Target, the small ribosomal subunit protein uS15m from Neognathae (possibly one domain of it): MTNPVLRAARGYAKAVTKKRKVAILTARIRTLEEHLQKHPKDKKNRRFLLMDLDRRRKMLGYLRRVNYSTFENTCKQLDIQYSPPQPYTRRVTKRWLVKKALCIKVFQEKQKLKAAERLKQRREWQARARAAREQQEKQVQKKQVQEEQAQEGTPV

Starting nanobody (VHH): QVQLVEYGGGSVQAGGYLRLSCVASGSTSSILEMGWYRQAPGKERELVASIVTDGITIYADSVKGRFTISRDNAKNTVYLQMNSLKPEDTAVYYCAAVDADNLDDDYWGQGTQVTVSS

Predicted structure:
Amino acid sequence: MTNPVLRAARGYAKAVTKKRKVAILTARIRTLEEHLQKHPKDKKNRRFLLMDLDRRRKMLGYLRRVNYSTFENTCKQLDIQYSPPQPYTRRVTKRWLVKKALCIKVFQEKQKLKAAERLKQRREWQARARAAREQQEKQVQKKQVQEEQAQEGTPV
Amino acid sequence: QVQLVEYGGGSVQAGGYLRLSCVASGSTSSILEMGWYRQAPGKERELVASIVTDGITIYADSVKGRFTISRDNAKNTVYLQMNSLKPEDTAVYYCAAVDADNLDDDYWGQGTQVTVSS
Repeated sequence: MTNPVLRAARGYAKAVTKKRKVAILTARIRTLEEHLQKHPKDKKNRRFLLMDLDRRRKMLGYLRRVNYSTFENTCKQLDIQYSPPQPYTRRVTKRWLVKKALCIKVFQEKQKLKAAERLKQRREWQARARAAREQQEKQVQKKQVQEEQAQEGTPV
Repeated sequence: QVQLVEYGGGSVQAGGYLRLSCVASGSTSSILEMGWYRQAPGKERELVASIVTDGITIYADSVKGRFTISRDNAKNTVYLQMNSLKPEDTAVYYCAAVDADNLDDDYWGQGTQVTVSS
């Protein structure tokens, strides 16, 4: 079991290292933004900019979860506005509505099949239980007959 | 293709001061960040201070208020002014630089010894 004080110290050191990496990425992002304002058709550097922005967002998300104080200090010092990822929102289209209606129909048919299968399994279980009860009754009857036969064999 | 050379290490009494310098040579035009790390015997190398090309400085908590990092762009040189030195500051101090083309690998100097006597 690792010492909790040592584990906390390692976590703090990782946060400072992440702050450094965010600062370095921000410098490159700002250089790329300046270059792309002068050369907007440079698709290679635009791809590099988008990759750096994504990498920085991931590093800032990590800092936010692990050490919120360092995250706030980093954003304030570097003048970065962090936005957490937005939940997915789908624009409703005619194609989407048709697909959704089909999916609802498929789901409803699956539920009908599941219900029929459950009923079939329940009927089979009930039939096995009846057969087991009938076998038990036949064995009791057979034992009764054997006891009656043993009593008849007694000498008079 | 960047070479880093550290200067200014040595021995001082506690409460004293030292100034380290690091001169970068070679393909220096794409350097985004230079900084100082230190490694005491039996410890992991730790960040002491760094400076980014936009002027942003980062300090370890243990040295805030005592150490100052600065950069002379004309000389491709980074300085670390170390004031109010403590025996726990004793370590080998390394200069490091990060290039825009490879953010994952640092360039490193050979290191300079700093010893603070009580």

The site was a helical surface of the target, where hydrophobic residues such as I24 and L25 lay among the basic side chains of R20, R28 and R55, with Q77 and L78 also contributing. Residues are numbered sequentially along each chain, not by an antibody scheme. All structures and binding outcomes here were predicted by computer, not measured.

The first mutant, L32W, changed a CDR1 leucine that rested against target I24 and R28. With this change, predicted binding weakened sharply. The nanobody could not be placed reliably on the target, perhaps because the indole was too large for the space the leucine had filled.

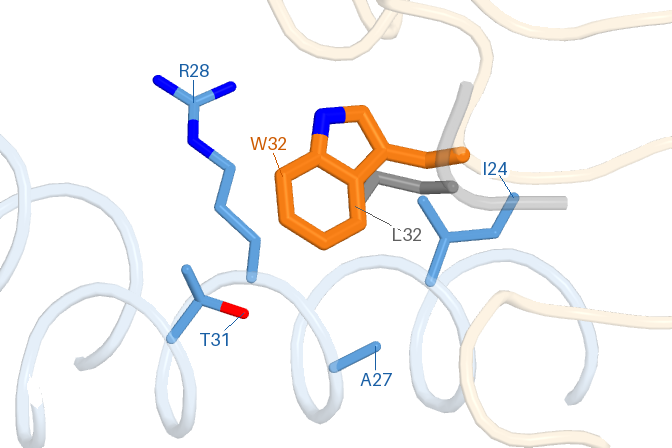
L32W near target I24, A27, R28 and T31, with the old side chain in gray, the new one in orange and target residues in blue. Throughout, dashed lines are the polar contacts of just the one model drawn; the discussion ignores those that don't recur across predictions.

In CDR3, L103F replaced a leucine nestled against target I24, L25 and R28. Binding was evaluated for this mutant and was predicted to suffer badly. No dependable binding mode emerged, which suggested that a rigid aromatic ring fitted this patch poorly.

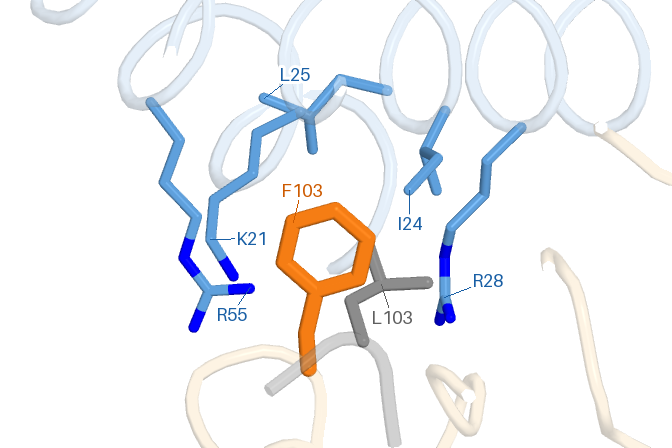
L103F with target K21, I24, L25, R28 and R55.

D104A removed the CDR3 carboxylate that formed a salt bridge with target R55. Predicted affinity declined steeply from the running best. The bound arrangement became uncertain, probably because alanine offered the arginine no charged partner.

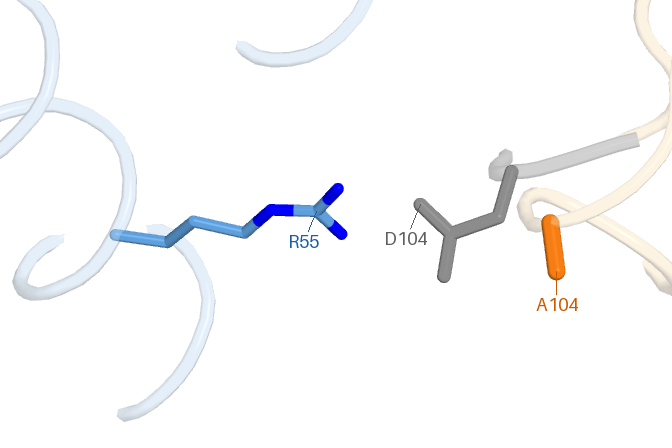
D104A laid onto the earlier design's pose, beside target R55.

D104K reversed the charge of the same aspartate, the partner of target R55. This mutant was expected to bind far less avidly than the running best. It too lacked a clear placement. Lysine may have repelled the arginine, though the alanine result suggested that losing the acid was damaging enough.

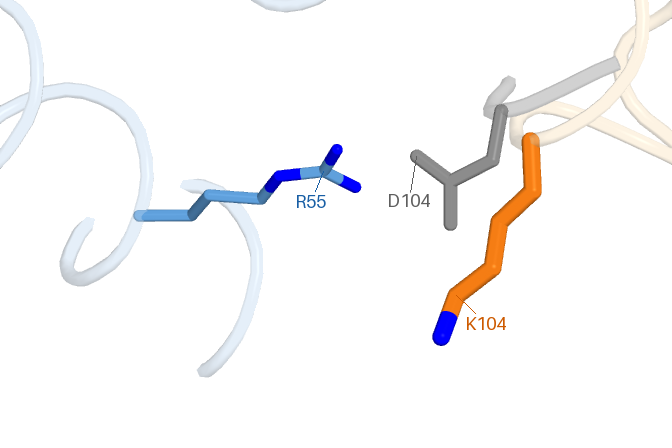
D104K laid onto the earlier design's pose, beside target R55.

I56T changed a CDR2 isoleucine that touched target Q77 and L78. The prediction marked it as probably a better binder, and it became the running best. The threonine kept the contact with L78 but not with Q77. A smaller, more polar side chain may have suited this spot, although the contacts alone did not explain the gain.

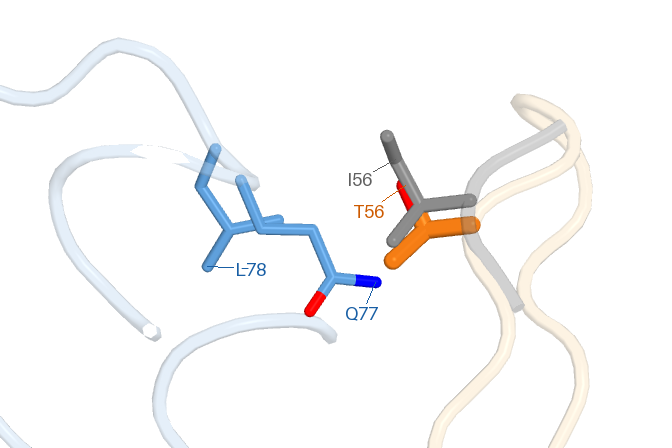
I56T with target Q77 and L78.

V98N put an amide in place of a CDR3 valine that lay against target I24. Carrying this change, the modelled complex appeared much less stable than the running best. The asparagine still touched I24, so the likely cost was holding a polar group against a side chain that could not hydrogen bond with it.

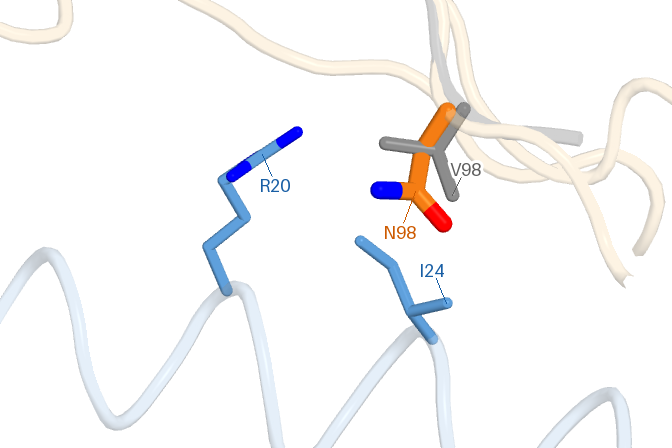
V98N with target R20 and I24.

T56Y changed the recently introduced CDR2 threonine, which contacted target L78. With tyrosine there, computed binding fell a long way. No convincing complex was found. Since isoleucine had been accommodated and the smaller threonine preferred, the ring was plausibly too bulky.

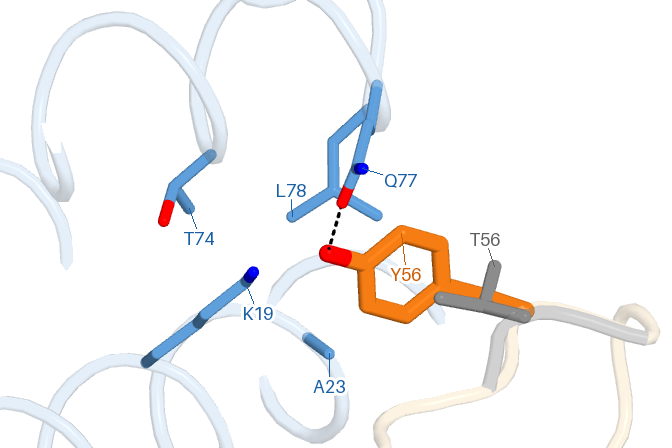
T56Y with target K19, A23, T74, Q77 and L78.

L103I exchanged the CDR3 leucine on target I24, L25 and R28 for its isomer. On evaluation, the change helped predicted binding, and it was carried forward alongside I56T. Isoleucine preserved those contacts and added a backbone hydrogen bond to target K21. Branching closer to the main chain may have settled the loop into a better position while keeping the same hydrophobic volume.

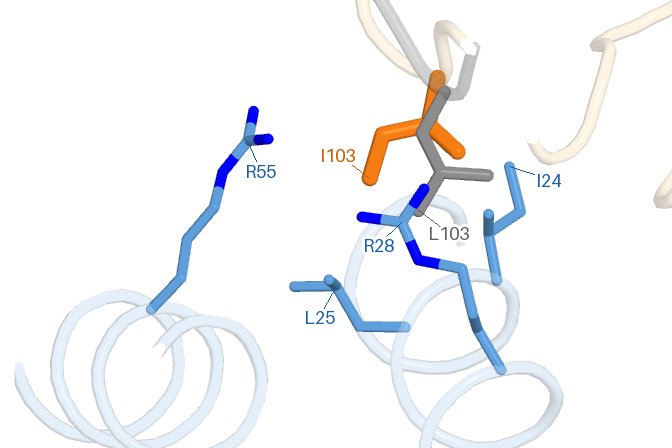
L103I with target I24, L25, R28 and R55.

I103Q then replaced that isoleucine, with its backbone bond to target K21 and its contacts with I24, L25 and R28. Computed affinity dropped far below that of the running best. The mutant had no well-defined position on the target, probably because a polar amide was a poor match for the aliphatic patch.

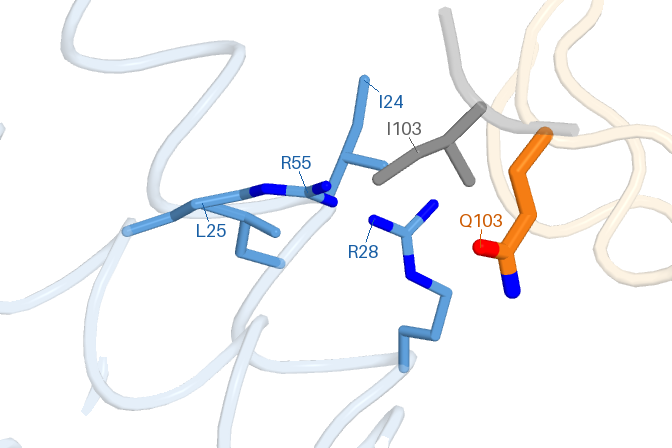
I103Q with target I24, L25, R28 and R55.

S29D added a negative charge at a CDR1 serine that made no lasting contact with the target. The mutant was expected to bind about as well as the running best, and it was not kept. The aspartate found no steady partner either, and presumably lay too far from the basic residues of the site to matter.

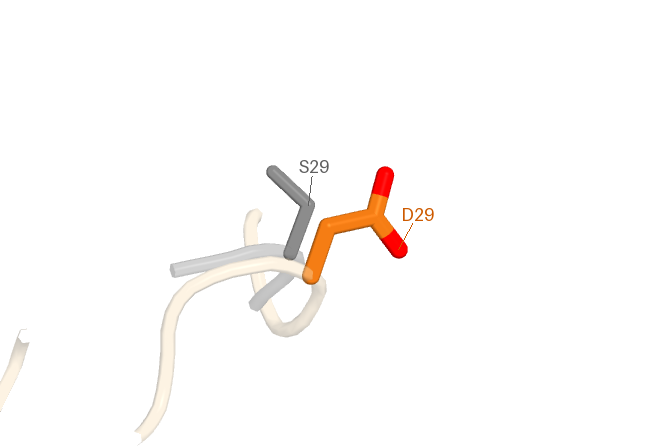
S29D, with no target residue close enough to be drawn.

L32Y returned to the CDR1 leucine, which in the running best touched only target I24. It was predicted to be a much worse binder. As with tryptophan, the binding mode was unresolved, again suggesting that an aromatic ring could not stand in for this leucine.

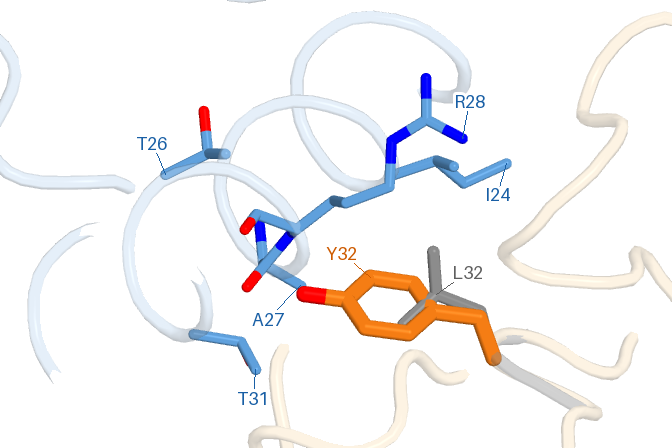
L32Y laid onto the earlier design's pose, with target I24, T26, A27, R28 and T31.

A100F enlarged a CDR3 alanine whose contact was a backbone hydrogen bond to target R28. Carrying the phenylalanine, the modelled complex appeared more stable, and the change joined I56T and L103I in the running best. The backbone bond remained, and the ring now lay against target R28, T31 and L32. It probably covered nonpolar surface that the alanine methyl had been too short to reach.

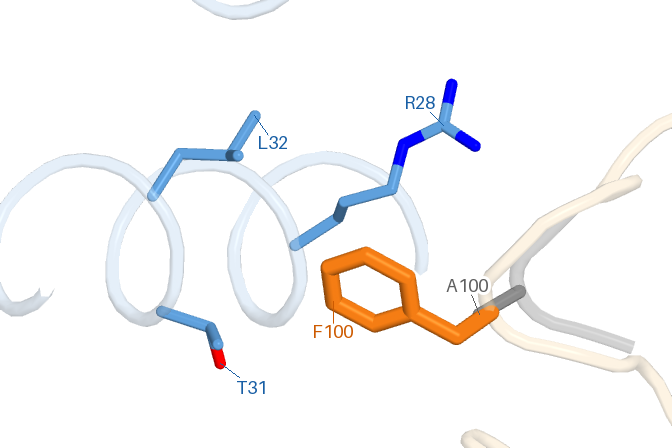
A100F with target R28, T31 and L32.

I103Q was tried again, now with F100 in the nanobody, where the isoleucine still bonded to target K21 and touched I24, L25 and R28. With this change, predicted binding again weakened greatly. No reliable complex resulted, so the added packing nearby apparently could not make up for a polar residue here.

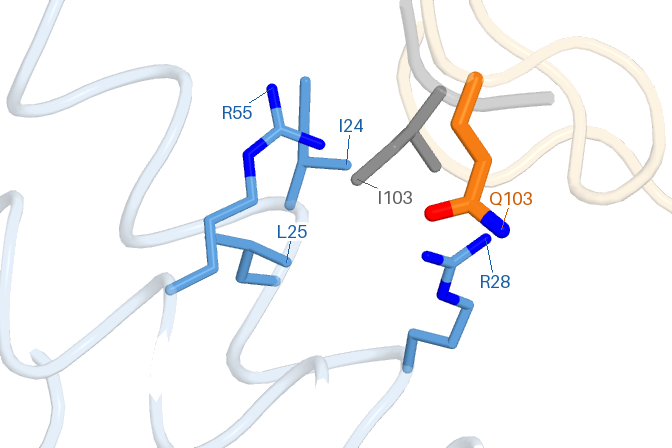
I103Q laid onto the earlier design's pose, with target I24, L25, R28 and R55.

I58N altered a CDR2 isoleucine that leaned on target K19 and R20. Binding was computed for the mutant, and the change hurt it severely. Its placement was uncertain. Lysine and arginine have long hydrocarbon stems beneath their charges, and these likely suited isoleucine better than a short amide.

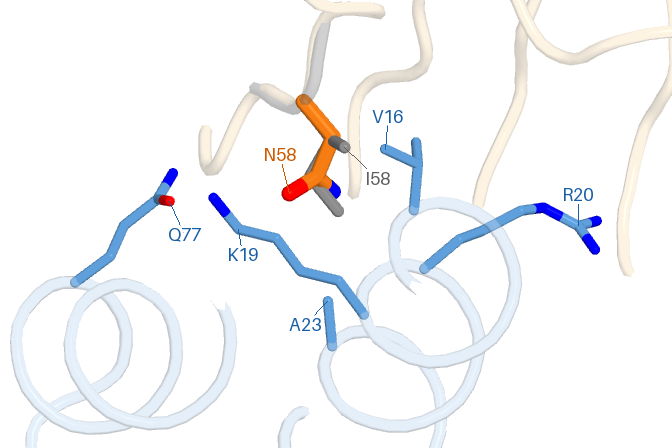
I58N laid onto the earlier design's pose, with target V16, K19, R20, A23 and Q77.

T57I changed the neighbouring CDR2 threonine, which made a backbone hydrogen bond to target Q77. Predicted affinity showed no real departure from the running best, so threonine stayed. Isoleucine made the same bond, consistent with a contact that depended little on the side chain.

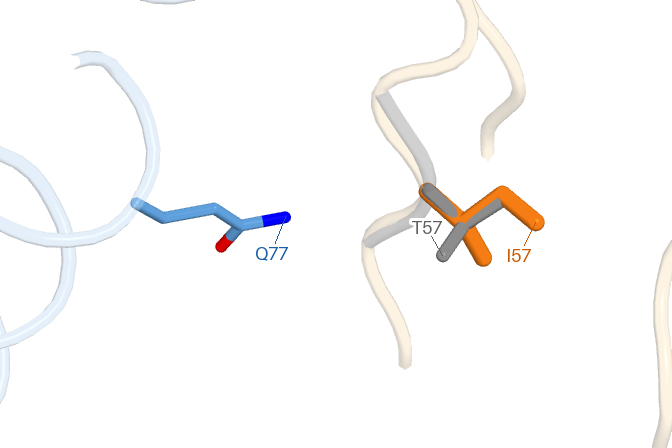
T57I with target Q77.

L32D put a carboxylate in place of the CDR1 leucine on target I24. This mutant was expected to bind much less avidly than the running best, and it could not be positioned with any certainty. Although target R28 was nearby, any charge attraction was probably outweighed by lost hydrophobic contact. Taken with the aromatic mutants, this suggested that both the shape and the nonpolar character of leucine mattered.

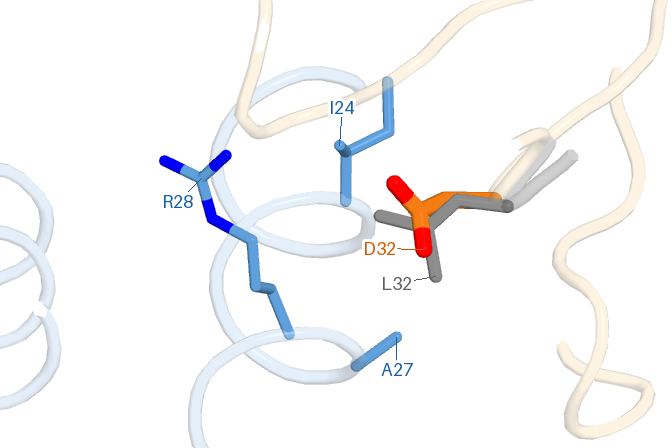
L32D laid onto the earlier design's pose, with target I24, A27 and R28.

The best design overall carried I56T, L103I and A100F. It was predicted to bind far better than the starting nanobody, although confidence in its modelled interface was only moderate.

Final nanobody: QVQLVEYGGGSVQAGGYLRLSCVASGSTSSILEMGWYRQAPGKERELVASIVTDGTTIYADSVKGRFTISRDNAKNTVYLQMNSLKPEDTAVYYCAAVDFDNIDDDYWGQGTQVTVSS

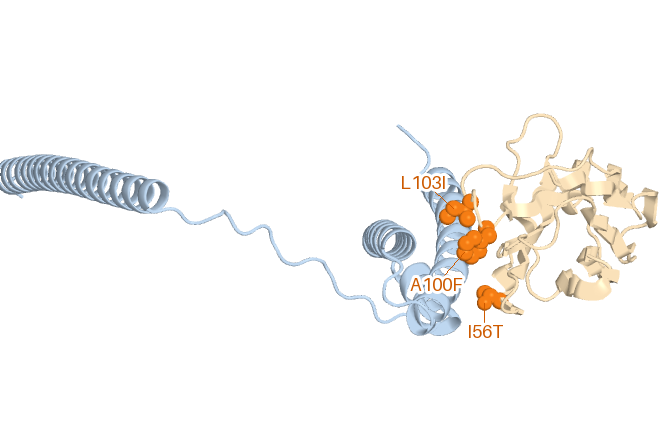
The whole final complex, with the target in pale blue, the nanobody in pale orange and the side chains changed by I56T, A100F and L103I as orange spheres.

Against this target, the predictions favored a binder with aliphatic side chains at the heart of the interface: L32 and V98 on target I24, I103 across target I24, L25 and R28, and I58 along target K19 and R20. They also favored an acid at binder position 104, opposite target R55. Binder E33 and D106 formed salt bridges with target R20, which framework Y37 and L47 also contacted, but none of these was varied. Phenylalanine was preferred to alanine at binder position 100, where it reached target T31 and L32, and the small threonine did best at position 56, beside target L78. The changes tried at binder positions 29 and 57 made little difference. The predictions argued against aromatic rings at binder positions 32, 56 and 103, against polar or charged replacements at 32, 58, 98 and 103, and against removing or reversing the charge at 104.